# Binder recognition of an EthD domain-containing protein

The target is an EthD domain-containing protein from an Acidobacteriota bacterium.

Target sequence: MRARQGDRLMSSNSKVTPAIRRRTLIGLAGLAASASALKMAWGAEPGPFVIKRASLLQRKPGISHEEFVKHWVEIHAPMARACPGIGRYALTIVKSASTRKDVAPYEIQVDGIAELWFKSQADFDAYSNSAATKRLRDDGATFIGREIDFITEEQVIIS

Starting minibinder sequence: MSAGRTFYLSLKLVLELGGKLSPEYQEQYEVLEDEADEDFFELHDRDPAAFFAELRRRVRRRR

Computed backbone of the complex, before any changes:
């Protein structure tokens, strides 16, 4: 008869570490078991983002890529600081594009990818409905010629 | 509202939020504030390249 080796860690006098960090093995179940230090797997960082909005942006006819980027960085993005609900905002500036020979190419011309993250549906709704966001969209129409927007869910594999 | 006026109001808002404009945008802002009328603002809707070319010309004129 074989006995399964029990977990001998944390035998008695566990010390709780205040550094609450990453996910931990929650499977230290067992009753009376080890007191793994009571690290909370979920509480160390700002709440995760639940919504990511990504937009593919093409510049308005009559302006250069450089003029598009300058307006975006120097005018449009600063205006976003007045908008409620934004948890993270990144300007992803397109520097080059390439295609694969083994997959049919997508024929698009994109100058930038706007990425916004929100911590909740309520934050996204506050953003979407604000007067500041309307001003941001109106500004966008002065230098964006084509746009498509995606509501996305990130699955982070490596951080 | 015309696209030209929207551009002007965007520049103004950056300043109101405590930001700084690059030298070229600052000069453009000042020309738009002092000289632009609605006909000029509406040029942006019809021909953005012509709007900015004329705006740059007016900036040079003031130097």
């Amino acid at each position: 008869m074989r006995a399964r080796q029990g977990d001998r860690l944390m035998s008695s006098n566990s010390k709780v570490t205040p550094a609450i960090r990453r996910r931990t093995l929650i499977g230290l179940a067992g009753l009376a078991a080890s007191a793994s230090a009571l690290k909370m797997a979920w509480g160390a960082e700002p709440g995760p983002f639940v919504i990511k909005r990504a937009s593919l942006l093409q510049r308005k006819p009559g302006i250069s890529h450089e003029e598009f980027v300058k307006h975006w960085v120097e005018i449009h993005a600063p205006m976003a600081r007045a908008c409620p609900g934004i948890g993270r905002y990144a300007l992803t500036i397109v520097k080059s594009a390439s295609t694969r020979k083994d997959v049919a190419p997508y024929e698009i011309q994109v100058d930038g990818i706007a990425e916004l993250w929100f911590k909740s549906q309520a934050d996204f709704d506050a953003y979407s409905n604000s007067a500041a966001t309307k001003r941001l969209r109106d500004d966008g129409a002065t230098f964006i010629g084509r746009e498509i927007d995606f509501i996305t869910e990130e699955q982070v594999i490596i951080s | 509202m015309s696209a030209g006026r929207t551009f002007y109001l965007s520049l103004k808002l950056v300043l109101e939020l405590g930001g700084k404009l690059s030298p070229e945008y600052q000069e453009q802002y000042e020309v738009l504030e002092d000289e632009a009328d609605e006909d000029f603002f509406e040029l942006h809707d019809r021909d953005p390249a012509a709007f900015f070319a004329e705006l740059r010309r007016r900036v040079r004129r003031r130097r």

Every structure and every change in binding described here is a computed prediction, not a measurement.

## Helix 1 and the flanking contacts

The first variant combines F7Y, L13G and R56E, and is a far poorer predicted binder than the starting design. Binder Phe7 lies against the target's His71 and Ile75, whereas tyrosine keeps only His71. Glycine gives up Leu13's contact with target Met79, and glutamate loses Arg56's faint contact with target Glu67. Binder Ser22 also loses its hydrogen bond to target Lys70. Any of these losses could contribute, and the starting design stays.

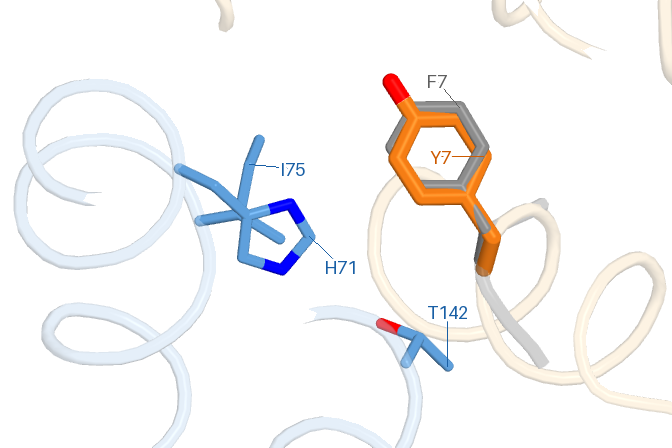
F7Y near target His71, Ile75 and Thr142, with the old side chain in gray, the new one in orange and target residues in blue. Only one of the repeated predictions is pictured each time, with dashes for its possible hydrogen bonds; the discussion ignores those that don't recur across predictions.

T6I, in helix 1, is strongly disfavored by the calculation and is set aside. Binder Thr6 rests against the target's Asp138 and Thr142. Isoleucine keeps the branched shape but replaces the hydroxyl with hydrocarbon, and the variant cannot be placed reliably on the target. The contacts do not explain so large an effect.

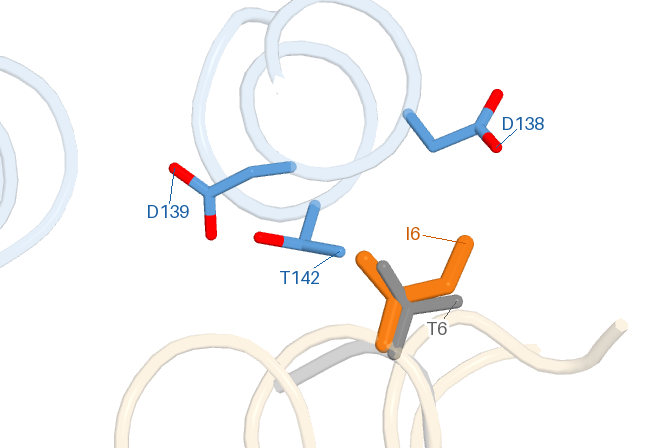
T6I laid onto the earlier design's pose, beside target Asp138, Asp139 and Thr142.

With P48I, in helix 4, the design is far inferior by the score, so proline remains. Binder Pro48 touches Lys60 in a target loop. Isoleucine is bulkier and frees the backbone from proline's ring, but the modelled complex is too uncertain to show which difference matters.

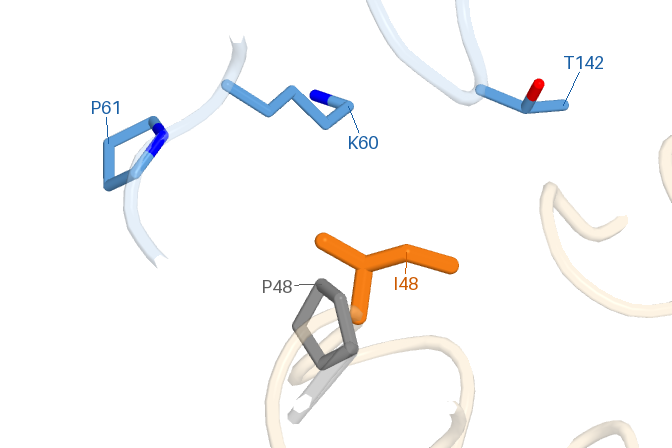
P48I with target Lys60, Pro61 and Thr142.

L11P gives a much poorer predicted binder and is dropped. Binder Leu11 makes a hydrophobic contact with target Ile75, while the proline variant has no dependable binding geometry. Proline lacks the amide hydrogen needed for helical hydrogen bonding, so it probably distorts helix 1, which carries much of the interface.

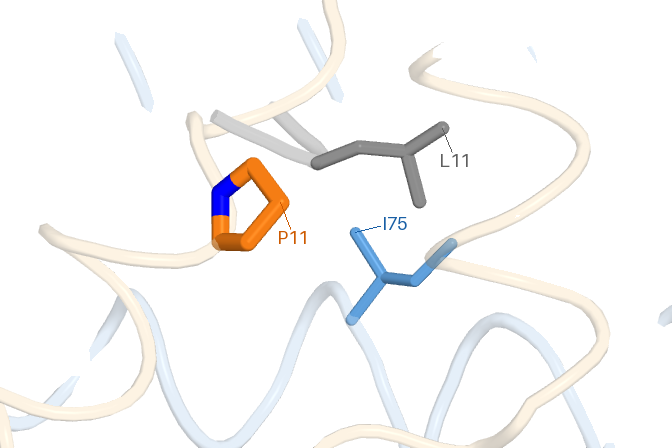
L11P laid onto the earlier design's pose, next to target Ile75.

At the same position, L11M is favored by the calculation and becomes the best design so far. Methionine keeps the contact with target Ile75, and binder Ala3 gains one with target Thr142. A flexible, unbranched side chain may let the helix settle more closely while preserving the hydrophobic pairing.

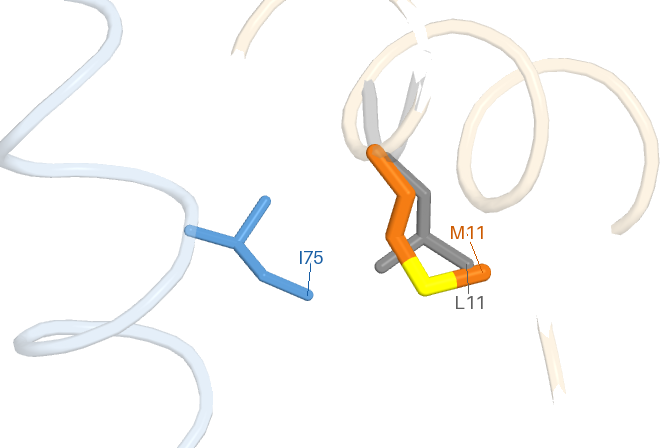
L11M beside target Ile75.

The pair L13I and S22M is far inferior by the score to the Met11 design and is not kept. Binder Leu13 covers target Met79, and Ser22, in a binder loop, hydrogen-bonds to target Lys70 and Glu74. The variant's placement is uncertain. Methionine cannot replace the serine hydroxyl, and isoleucine's branching near the backbone suits a helix less well, so either could be responsible.

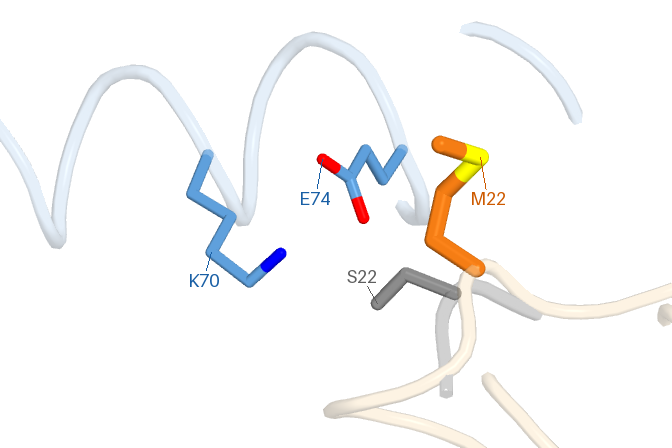
S22M laid onto the earlier design's pose, with target Lys70 and Glu74.

## From the target's Thr142 to Ala82

Together, A3D, T6I and F40L make a better predicted binder, and all three are carried forward. Binder Asp3 keeps alanine's contact with target Thr142 and adds a salt bridge to target Lys60. Binder Ile6 touches the target's Asp139 as well as Asp138 and Thr142. Position 40, in helix 3, makes no lasting target contact with either side chain. The charge pair is a plausible source of the gain, though no mutation is isolated. T6I was disfavored alone in the starting design, so its effect appears to depend on the surrounding sequence.

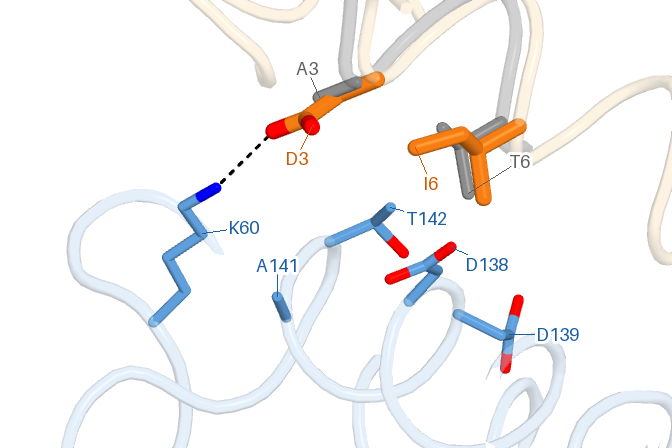
T6I and A3D with target Lys60, Asp138, Asp139, Ala141 and Thr142.

The calculation disfavors L17A with A50G, and the best design so far stands. Binder Leu17 reaches target Ala82, but alanine falls short, and binder Leu13 also comes away from target Met79. Position 50 stays clear of the target before and after. Lost hydrophobic cover is a likely cost, although glycine may also loosen helix 4.

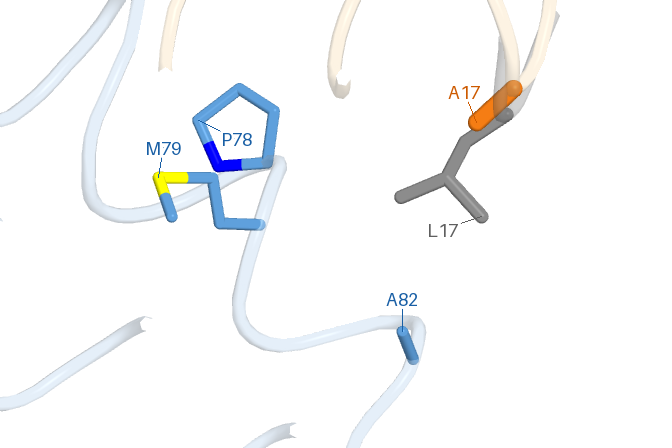
L17A near target Pro78, Met79 and Ala82.

Combining V14Y with H44Y yields a far poorer predicted binder, which is discarded. Binder Val14 fits against the target's Ile75 and Pro78, and His44, in helix 3, meets target Thr142. No trustworthy arrangement emerges with the two tyrosines. A large ring may crowd the space that valine fills, but the change at position 44 could also be at fault.

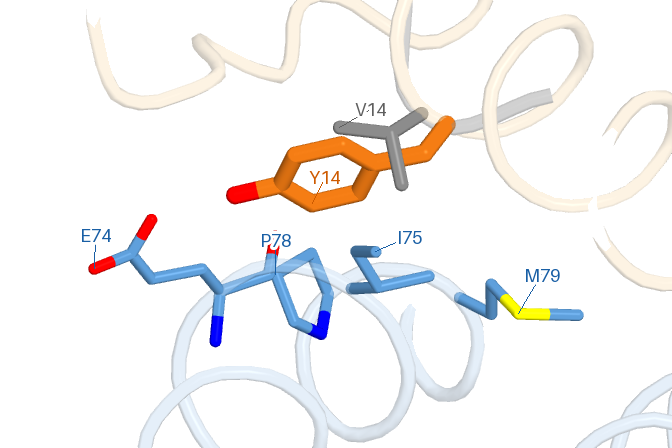
V14Y laid onto the earlier design's pose, among target Glu74, Ile75, Pro78 and Met79.

## Helix 4 and the target loop from Lys60 to Ile63

P48I, now made in the best design so far, is heavily disfavored by the calculation and is not retained. Here binder Pro48 has no persistent contact with the target, yet replacing it leaves the complex poorly defined. The loss of a direct contact therefore does not explain the result.

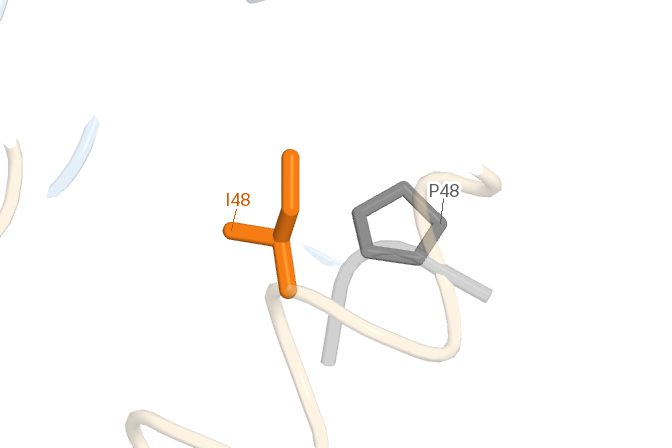
P48I laid onto the earlier design's pose, with no target residue close enough to be drawn.

F52Y leaves predicted binding about the same, and the best design so far is unchanged. Binder Phe52 does not engage the target steadily, while tyrosine, longer by a hydroxyl, just grazes the target's Ile63 and His71. Binder Pro48 regains its contact with target Lys60. These additions seem too light to matter.

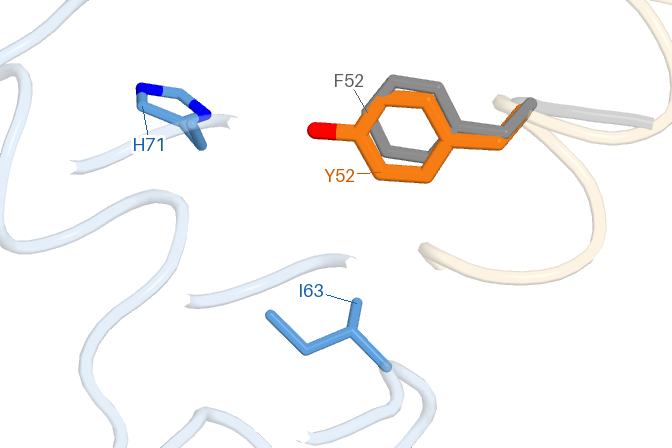
F52Y with target Ile63 and His71.

Made together, P48I and F52Y are superior by the score, and this variant becomes the best design so far. Binder Ile48 lies against the target's Gly62 and Ile63, and Tyr52 now presses on Ile63 too. Neither mutation helps alone in the same background, so the gain belongs to the pair. One helical turn apart, the two side chains probably form a joint hydrophobic surface that seats helix 4 on the loop.

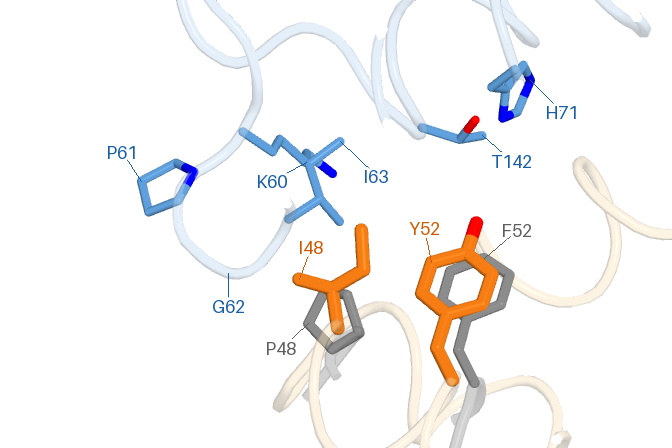
P48I and F52Y with target Lys60, Pro61, Gly62, Ile63, His71 and Thr142.

D3Y with A49N is about level by the score and is not adopted. Binder Tyr3 trades the salt bridge with target Lys60 for nonpolar contact with that residue, keeps target Thr142 and adds Ala141. Binder Asn49 hydrogen-bonds to the backbone of target Gly62, which alanine only brushes. Meanwhile binder Tyr52 leaves target Ile63, and binder Arg56 loses the salt bridge it makes with target Glu67 in the best design so far. Gains and losses appear to cancel.

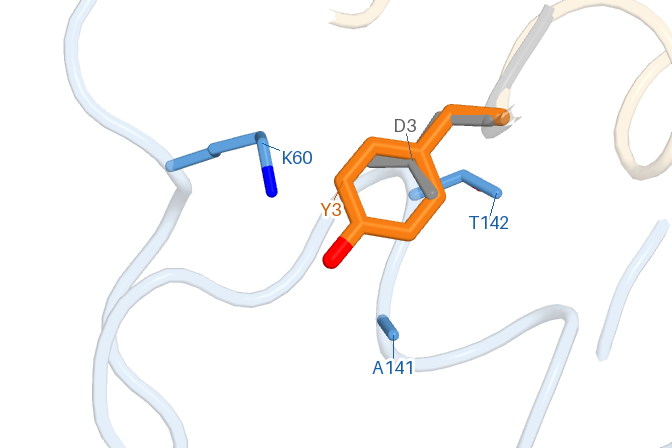
D3Y beside target Lys60, Ala141 and Thr142.

On its own, R56E produces a much poorer predicted binder, so arginine stays. The salt bridge from binder Arg56 to target Glu67 disappears, as does the contact of binder Tyr52 with target Ile63. Glutamate puts like charges in the same neighborhood, and repulsion may push helix 4 away. That would also fit the first variant, which contains this mutation.

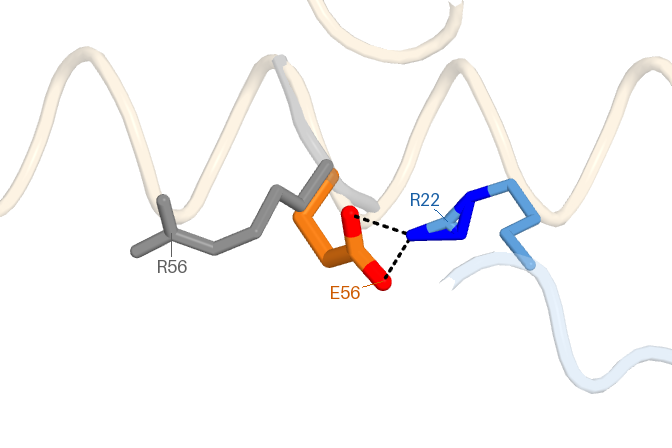
R56E, with the old binder laid onto the new pose and target Arg22 drawn.

## Around the target's His71, Met79 and Ile63

F7A with S10N is strongly disfavored by the calculation and is left behind. Binder Phe7 spans the target's His71 and Ile75, whereas alanine scarcely reaches His71. Binder Asn10 preserves serine's contacts with target Met79 and Asp139, including the hydrogen bond to Asp139. Elsewhere, binder Ile6 loses target Asp138, and a new salt bridge from binder Glu24 to target Lys70 does not compensate. The missing ring is the likelier cause, though the two mutations are not separated.

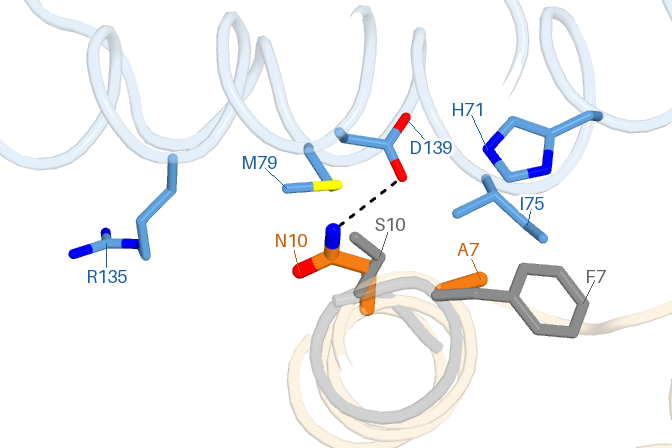
S10N and F7A with target His71, Ile75, Met79, Arg135 and Asp139.

I48S is inferior by the score, and isoleucine is retained. In place of binder Ile48's contacts with target Gly62 and Ile63, serine makes only a glancing one with target Pro61. Binder Tyr52 again loses target Ile63. This supports the inference that the tyrosine needs a bulky nonpolar neighbor to engage the loop firmly.

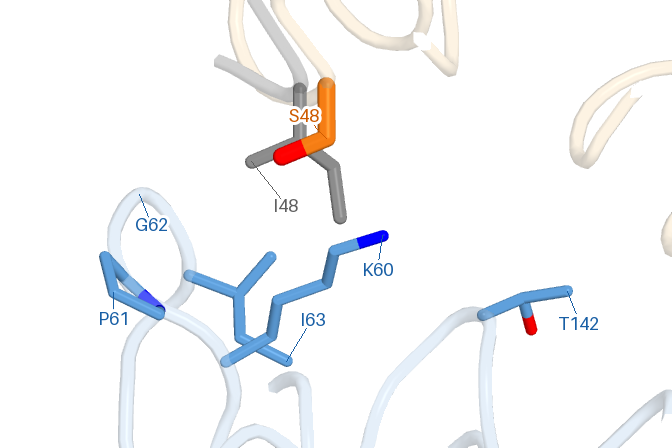
I48S near target Lys60, Pro61, Gly62, Ile63 and Thr142.

The variant with L13M and Y52W is a far poorer predicted binder and is passed over. Binder Leu13 and Tyr52 cover the target's Met79 and Ile63, respectively, but with the replacements the prediction settles on no credible complex. Both new side chains are largely hydrophobic, so shape may be the difficulty, whether from tryptophan's wider ring or methionine's longer chain.

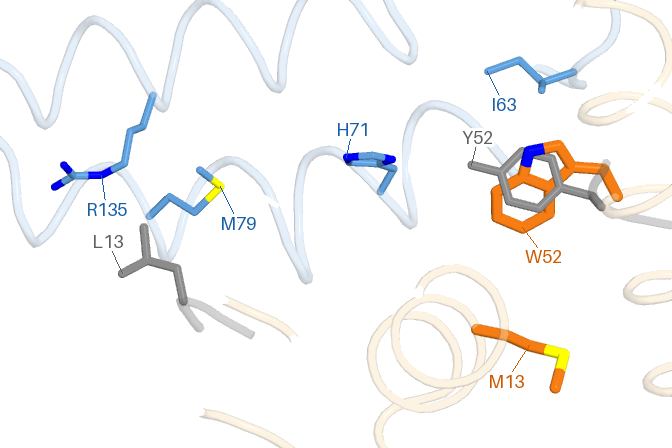
L13M and Y52W laid onto the earlier design's pose, with target Ile63, His71, Met79 and Arg135.

Y25F with A49L is far inferior by the score, and neither mutation is kept. Binder Tyr25, in helix 2, lies against the target's Lys70, His71, Glu74 and Ile75 and hydrogen-bonds to the His71 backbone. Binder Ala49 only skims target Gly62. The variant's position on the target is unresolved. Phenylalanine lacks the hydroxyl that presumably makes the hydrogen bond, and leucine may crowd the loop, so the cause could lie at either site.

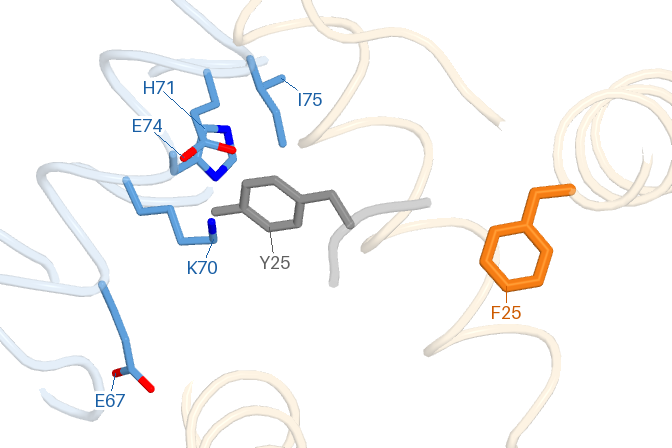
Y25F laid onto the earlier design's pose, with target Glu67, Lys70, His71, Glu74 and Ile75.

## What the target wants from a binder

The best design overall carries A3D, T6I, L11M, F40L, P48I and F52Y. It is a far better predicted binder than the starting design, and its interface is modelled with confidence.

Final sequence: MSDGRIFYLSMKLVLELGGKLSPEYQEQYEVLEDEADEDLFELHDRDIAAFYAELRRRVRRRR

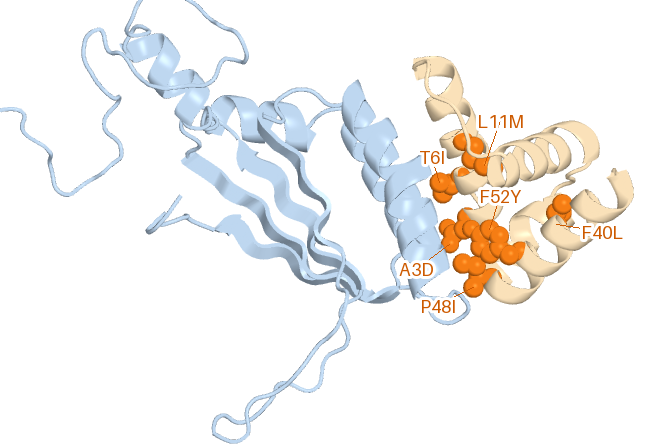
The whole final complex, with the target in pale blue, the binder in pale orange and side chains that differ from the start as orange spheres.

The predictions favor an intact helix 1 with a hydrophobic face. Binder Phe7, Met11 and Val14 gather around target Ile75, while binder Leu13 and Leu17 cover target Met79 and Ala82. Methionine is preferred to leucine at position 11; support for the other four comes from their contacts and from combined mutations. A second patch calls for binder Ile48 and Tyr52 together against target Ile63.

Polar contacts frame these surfaces. The predictions favor a positive side chain at binder position 56, facing target Glu67. The best design also pairs binder Asp3 with target Lys60, although a variant with tyrosine there fares about as well. Hydrogen bonds link binder Ser10 to target Asp139, binder Ser22 to target Lys70 and Glu74, and binder Tyr25 to the target's His71 backbone. Binder Ile6 and His44 flank target Thr142.

The calculation argues against proline at binder position 11, a negative charge at 56, serine at 48, and isoleucine at 48 without tyrosine at 52. Less directly, it discourages shrinking the hydrophobic side chains of helix 1, enlarging those at 14 and 52, or removing the hydroxyls at 22 and 25. Side chains here are best judged in combination, since a mutation disfavored alone can be part of a better predicted binder.